Student: The target is NADP-dependent isocitrate dehydrogenase from Gammaproteobacteria.

Its sequence is: LALGASLEDLAIKTRDAKIKVLADTLSQANKDFLDNDKSPRRKVGELDPRGSHFYLAYYWVKALAEQTGNAELNAKFEPIYIELKANKDKIVKELNDA

The starting nanobody, numbered sequentially along the chain, is: EVQLVESGGGLVQPGGSLRLSCAASGFTFSSYHMSWVRQAPGKGLEWIGRITKRGLTFYNPSLESLVTISRDNSKNTLYLQMNSLRAEDTATYYCARVGDGTISPYTGMDYWGQGTTVTVSS

Computed backbone of the complex, before any changes:
């Protein structure tokens, strides 16, 4: 039973550490989003809410692809980031053109 | 023991190009993200960029057009290609290993080389 309790504690700590990486990378993404002024605009022709939501997700994927806090998350998001970066302008244009 | 040894520095004319190398030993190079950092005389450290263990690169936006980071895991070597060099690129260039648990792109470097000096003549 001591082994089972130790395995349960490890599972909780592993989950909490993964959640922390997700939260910390989201915090980094929010900073990048604000630093690059990707909030939606009221004016016609500027970035609308759909394009702004794309940029927040883009920066979150970038942070997850870059971090070493969780190897599984890093491995999952590297190819996603590569695809998003390559298609960023196209995706934003398509979202804005509605 | 972890060792990182930079080479390829020297004197180069403005507008020139230079490739720096970093030879890694004492750890499984292919398992670690790596970074380049530079320090101009009398200045603080300036992060150049990072390359993941799988080869994906991230750059300081102000340097992205001037530099390319690459790695050859079969040779345990990290590279920095610099083009269109200017006098302000004169600095000591450091290779660094990115340790586990790093979220911020600018932090988490646990082992550093001795640096190699690049002087861009004016």
């Amino acid at each position: 039973l001591a082994l089972g309790a130790s395995l349960e504690d490890l599972a909780i700590k592993t989950r909490d550490a993964k959640i922390k990486v997700l939260a910390d990378t989201l915090s980094q993404a929010n900073k990048d989003f604000l630093d690059n002024d990707k909030s939606p605009r009221r004016k016609v022709g500027e970035l609308d809410p759909r394009g702004s939501h794309f940029y927040l997700a883009y920066y979150w994927v970038k942070a997850l692809a870059e971090q070493t806090g969780n190897a599984e998350l890093n491995a999952k998001f590297e190819p996603i980031y590569i695809e998003l970066k390559a298609n960023k302008d196209k995706i934003v244009k398509e979202l804005n053109d509605a | 023991e972890v060792q990182l040894v930079e080479s390829g520095g020297g004197l180069v004319q403005p507008g020139g190009s230079l490739r720096l190398s970093c030879a890694a030993s004492g750890f499984t190079f292919s398992s670690y993200h790596m970074s380049w950092v530079r320090q101009a005389p009398g200045k603080g450290l300036e992060w150049i960029g990072r390359i993941t263990k799988r080869g994906l690169t991230f750059y300081n936006p102000s340097l992205e057009s001037l530099v390319t980071i690459s790695r050859d895991n079969s040779k345990n070597t990290l590279y920095l290609q610099m083009n269109s060099l200017r006098a302000e690129d004169t600095a000591t260039y450091y290779c660094a290993r990115v340790g586990d648990g790093t979220i911020s792109p600018y932090t988490g470097m646990d082992y550093w080389g001795q640096g190699t000096t690049v002087t861009v003549s004016s």

Tutor: All the structures and effects we discuss are computed predictions of the interface, not measurements.

Student: In the binder's CDR3, P105 rests against target Q28 and E66. What happens to affinity with P105→Y?

Tutor: Predicted affinity falls, so the starting design remains our reference. The variant has no reliable placement on the target, which leaves the cause unclear.

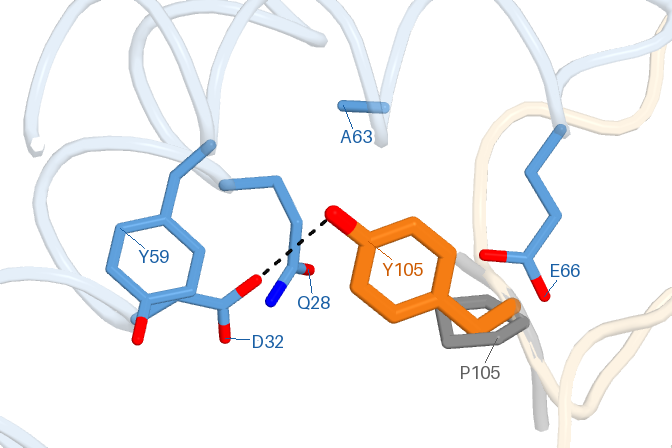
Binder P105→Y near target Q28, D32 and E66, with the old side chain gray, the new one orange and target residues blue. Here and below, any dashes link polar atoms that lie close in one sampled model; the description keeps to bonds found in a majority of the models.

Student: L56 in CDR2 lies against target E78, Y81 and I82. True or false: with L56→D, the binder no longer binds as well as the reference.

Tutor: True, it is predicted to bind less well. Its position is uncertain, but aspartate probably suits neither the nonpolar surfaces of Y81 and I82 nor the negative charge of E78.

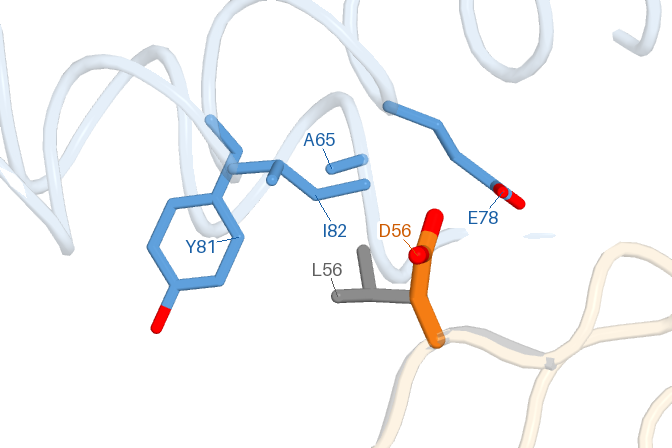
Binder L56→D laid onto the reference pose, beside target E78, Y81 and I82.

Student: I103 in CDR3 touches target V21, D24, T25 and Q67. Does I103→L strengthen or weaken the complex?

Tutor: It weakens the modelled complex, and no dependable binding arrangement emerges. Leucine is similar in size and hydrophobicity, so the branching of isoleucine may matter.

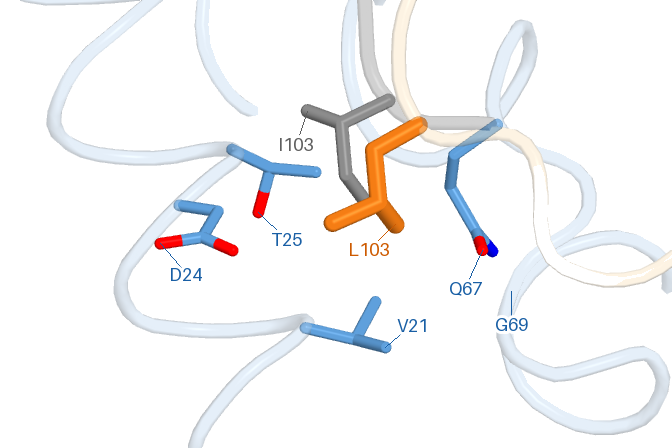
Binder I103→L beside target V21, D24, T25 and Q67.

Student: In CDR3, T102 hydrogen-bonds to target T68 through backbone and side chain, while Y106 has no lasting target contact. How does affinity respond to T102→S with Y106→E?

Tutor: Computed affinity rises, and this variant becomes the reference. S102 keeps the backbone bonds but loses the side-chain one, and E106 makes no steady contact. That doesn't explain the gain, and neither substitution can be credited alone.

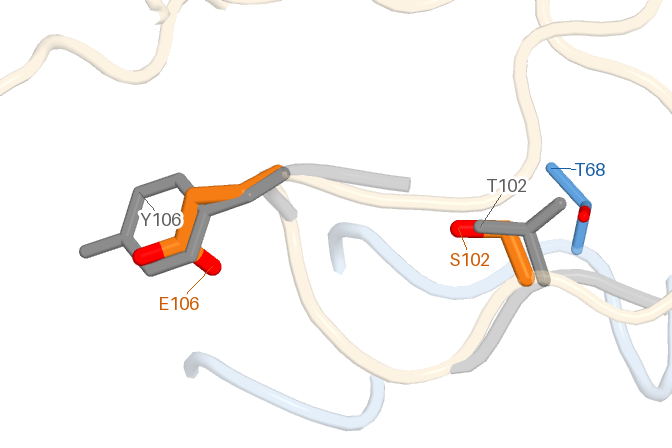
Binder T102→S and Y106→E, with target T68.

Student: Binder P105 now rests on target E66. True or false: P105→E makes binding weaker than in the reference.

Tutor: True, according to the prediction. The glutamate forms a salt bridge with target K62 but sits near target D32 and E66, whose repulsion probably outweighs it.

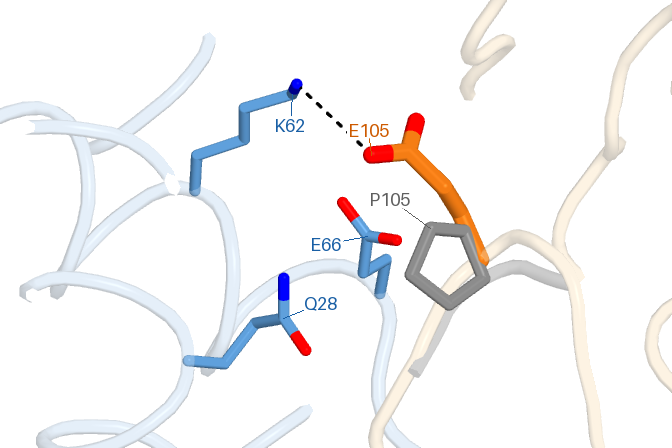
Binder P105→E among target Q28, K62 and E66.

Student: Next door, binder S104 hydrogen-bonds to target Q28. Is the complex stronger or weaker with S104→G?

Tutor: It is predicted to be stronger, so G104 joins the reference. Glycine only grazes target Q28 and E66, but binder I103 gains packing against target Q67. Glycine's backbone freedom may let the loop settle better, making up for the lost bond.

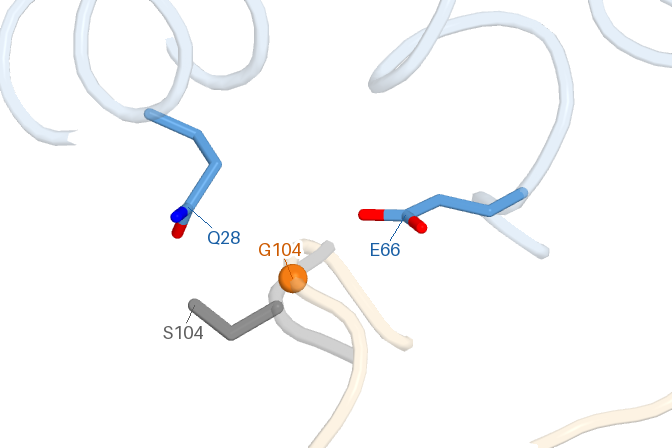
Binder S104→G beside target Q28 and E66.

Student: Binder D100 brushes target T68, and I103 lies against target D24, T25 and Q67. What do D100→T and I103→H together do to affinity?

Tutor: Predicted affinity falls sharply. T100 still only brushes T68. H103 meets target K20, V21 and D24, hydrogen-bonding to D24, and binder S102 gains a backbone bond to target G69. Losing T25 and Q67 may be the cost, though the substitutions aren't separated here.

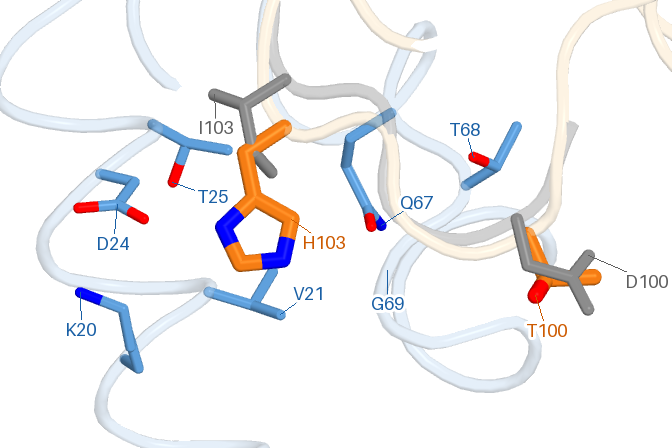
Binder D100→T and I103→H, with target K20, V21, D24, T25, Q67 and T68.

Student: Take P105→Y on the current reference, where the proline touches target E66. True or false: the binder no longer holds on as well.

Tutor: True, it is expected to bind far less well. Tyrosine hydrogen-bonds to target D32 and presses on D32, K62 and E66. Binder R50 gains a salt bridge to E66, but binder T52 loses its packing against target E78. The bulky ring may shift the binder, so that local gains cost fit elsewhere.

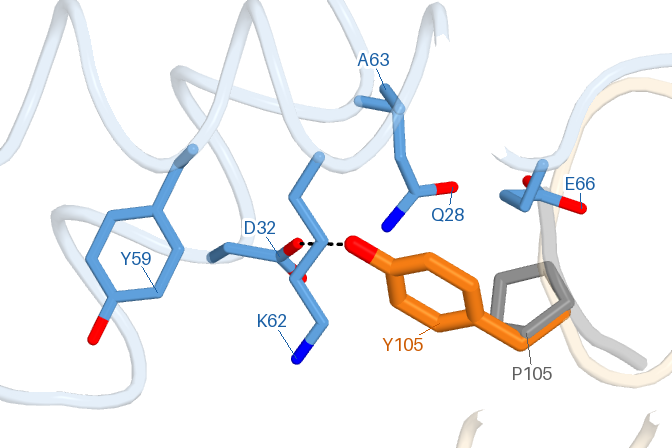
Binder P105→Y among target Q28, D32, K62 and E66.

Student: V98 in CDR3 makes only glancing contact with target T68. Does V98→H strengthen or weaken the complex?

Tutor: It greatly weakens the predicted complex, leaving no trustworthy pose. Perhaps valine supports the loop's shape in a way that the larger, more polar histidine cannot.

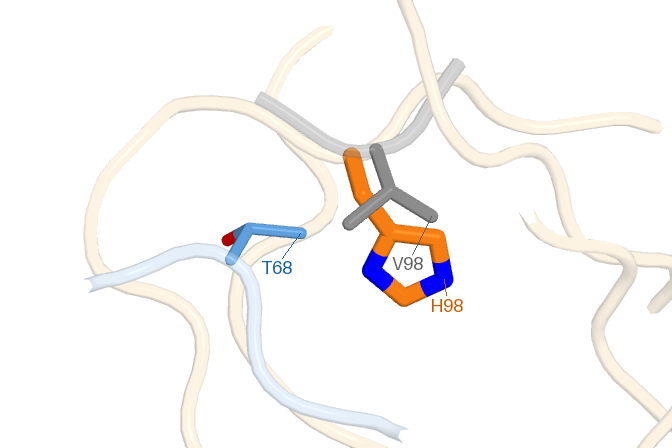
Binder V98→H near target T68.

Student: What happens to affinity when L56→W replaces the binder leucine lying on target E78, Y81 and I82?

Tutor: Computed affinity drops steeply, and the binder cannot be placed with confidence. Since aspartate also loses here, the site seems to need moderate size as well as hydrophobicity.

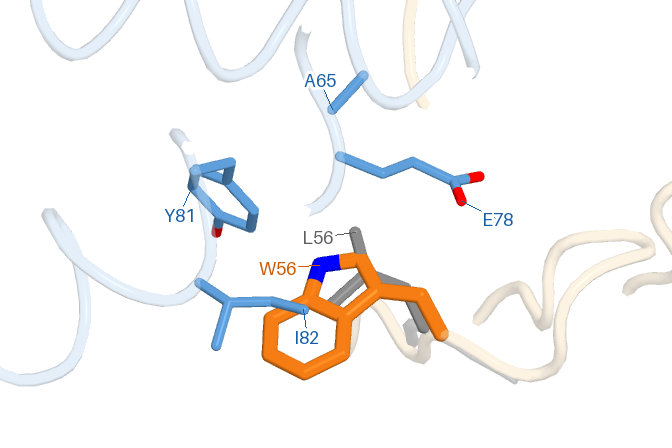
Binder L56→W beside target A65, E78, Y81 and I82.

Student: True or false: P105→A, at the binder's contact with target E66, gives weaker binding than the reference.

Tutor: False; it is predicted to bind about as well, and the reference keeps proline. Alanine still touches E66 and adds a hydrogen bond to it through its backbone. Compactness seems to matter more than the proline ring itself.

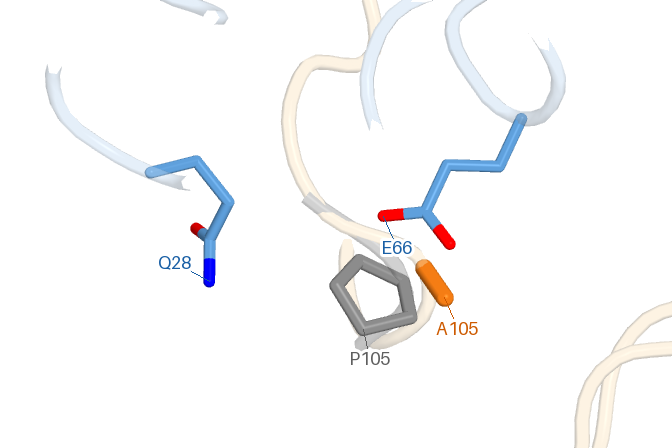
Binder P105→A beside target Q28 and E66.

Student: T107 in CDR3 has no consistent contact with the target. Does T107→D make the complex stronger or weaker?

Tutor: Weaker, as modelled. Aspartate makes no steady contact either, yet binder I103 loses its packing on target Q67, and binder P105 on target E66. That suggests an indirect effect through loop shape.

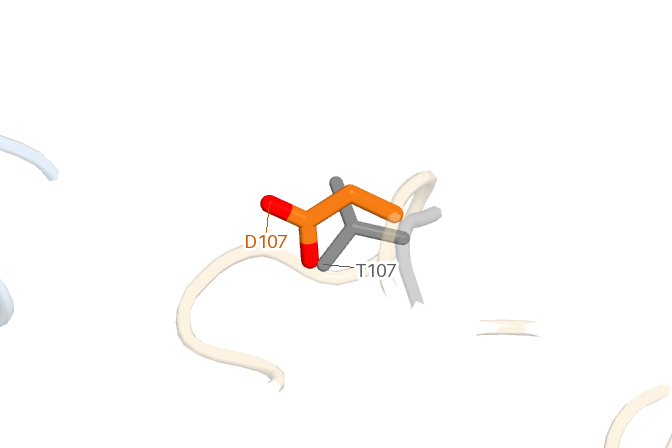
Binder T107→D, with no target residue close enough to draw.

Student: Binder S102 bonds through its backbone to target T68, and P105 leans on target E66. Where does affinity go with S102→G plus P105→Y?

Tutor: Far down in the prediction, with the binding geometry unresolved. P105→Y alone is already very costly on this reference, so the glycine need not be to blame.

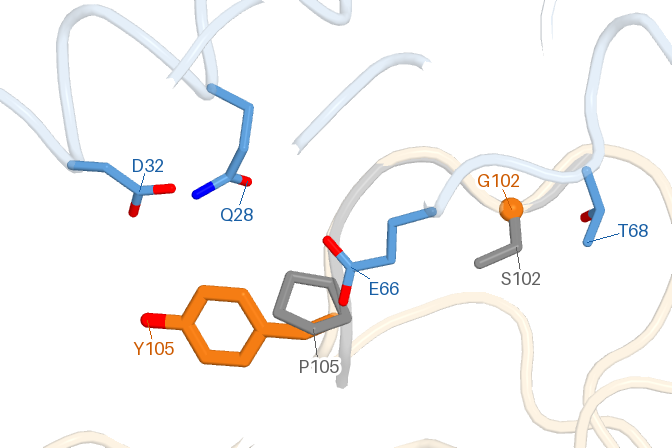
Binder S102→G and P105→Y, with target Q28, D32, E66 and T68.

Student: P105→R puts a positive side chain where the binder touches target E66. True or false: this variant binds less well than the reference.

Tutor: True, and by a large predicted margin. Arginine ends up near target K62, also positive. Binder R50 gains contact with E66, while binder I103 loses target Q67. With both charges nearby on the target, either charge at position 105 seems to meet repulsion, and bulk may add to the trouble.

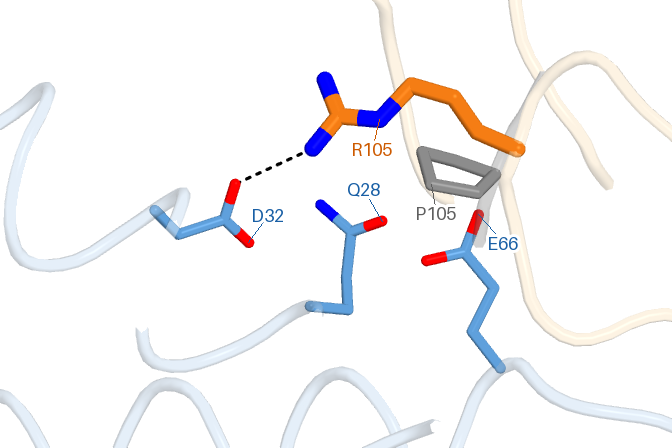
Binder P105→R near target Q28, D32 and E66.

Student: Back at binder I103, which sits against target D24, T25 and Q67, does I103→Y strengthen or weaken the complex?

Tutor: It weakens the computed complex severely. Tyrosine lies against target V21, D24 and G69, giving up T25 and Q67. The ring probably cannot fit where isoleucine does.

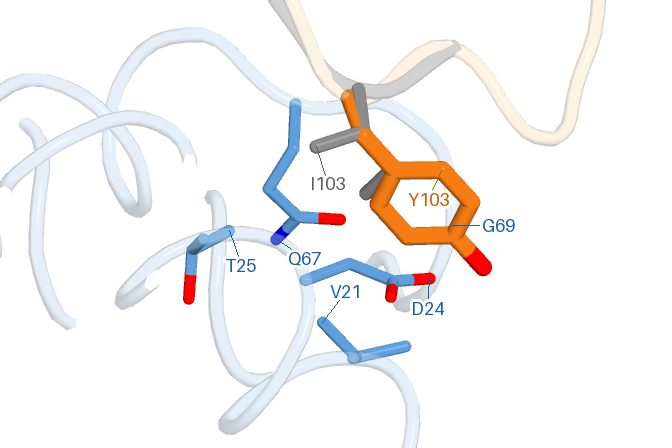
Binder I103→Y among target V21, D24, T25, Q67 and G69.

Student: And what happens to affinity with the smaller, polar I103→N at that same patch?

Tutor: Predicted affinity falls a long way. Asparagine touches target V21 and D24 and hydrogen-bonds to D24, while binder P105 gains contact with target Q28. T25 and Q67 are lost again, so a polar bond seems a poor exchange for isoleucine's fit.

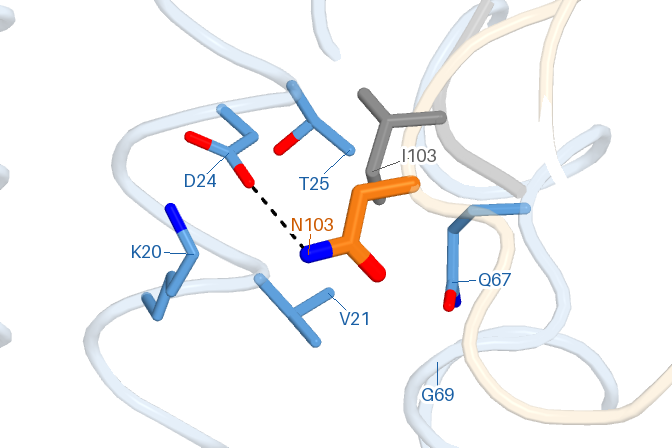
Binder I103→N among target V21, D24, T25 and Q67.

Student: H33 in CDR1 rests on target T68, to which binder S102 bonds through its backbone. True or false: H33→S with S102→H weakens binding.

Tutor: True, the variant is expected to bind less well. H102 preserves the backbone bonds, whereas S33 scarcely reaches T68. Lost packing at position 33 is a plausible cause, but the pair doesn't isolate it.

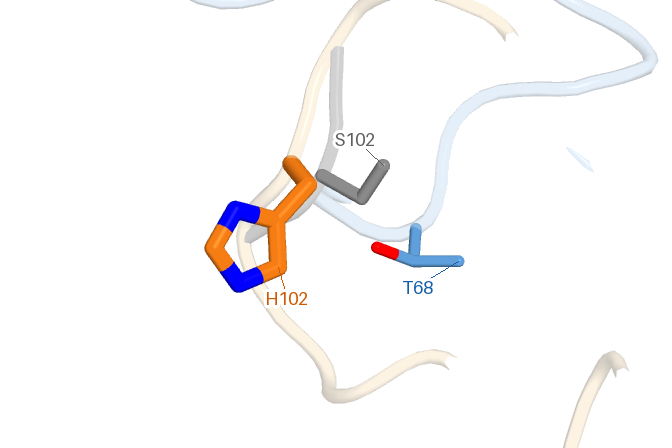
Binder S102→H beside target T68.

Student: Does H33→F alone, at that same contact with target T68, strengthen or weaken the complex?

Tutor: It strengthens the predicted complex and is carried forward. Phenylalanine packs against target E66, T68 and N74, although binder I103 loses target Q67. The larger, nonpolar ring probably covers this surface more fully.

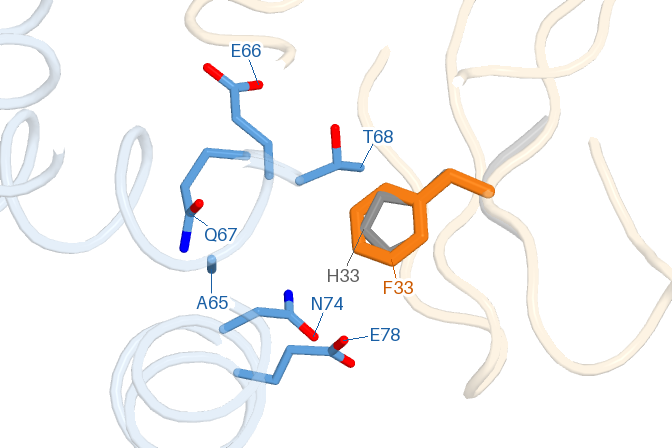
Binder H33→F among target E66, Q67, T68 and N74.

Student: Which design ranks highest overall?

Tutor: The one combining H33→F, T102→S, S104→G and Y106→E. It is predicted to bind far better than the start, with moderate confidence in its interface.

Its sequence is: EVQLVESGGGLVQPGGSLRLSCAASGFTFSSYFMSWVRQAPGKGLEWIGRITKRGLTFYNPSLESLVTISRDNSKNTLYLQMNSLRAEDTATYYCARVGDGSIGPETGMDYWGQGTTVTVSS

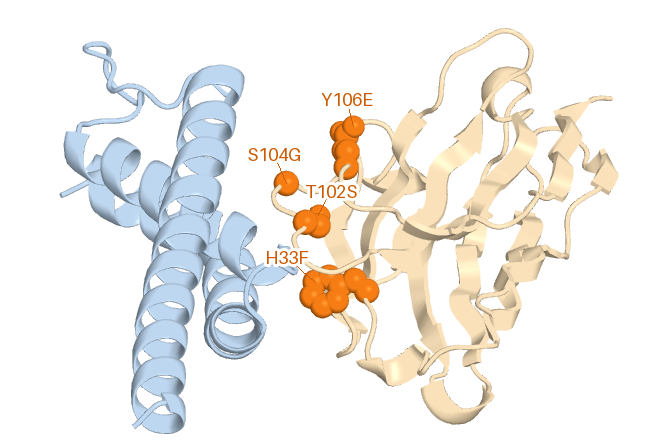
The whole final complex, with the target pale blue, the binder pale orange and side chains that differ from the start as orange spheres.

Student: So what does this target want from a binder?

Tutor: The predictions favor a CDR3 whose backbone, at G99, G101 and S102, hydrogen-bonds to T68 in a target loop, with the nonpolar ring of binder F33 alongside. They prefer isoleucine at binder position 103, against target D24 and T25, glycine at 104, and a compact proline or alanine at 105, against target E66. S102 and E106 have support only as a pair.

In the modelled CDR2, a medium-sized hydrophobic L56 meets target E78, Y81 and I82. Other binder contacts are never varied, so their preferences are less certain. T52 hydrogen-bonds to target E78 and R54 forms a salt bridge with it, R50 bonds to the backbone of target E66, and F58 covers target K62, A65, E66 and Y81. Framework E64 pairs with target K85.

The predictions argue against bulk or charge at binder position 105, aspartate or tryptophan at 56, and replacing I103, even with leucine. They also disfavor histidine at 98 and aspartate at 107, positions that hardly meet the target but may hold the loop in shape.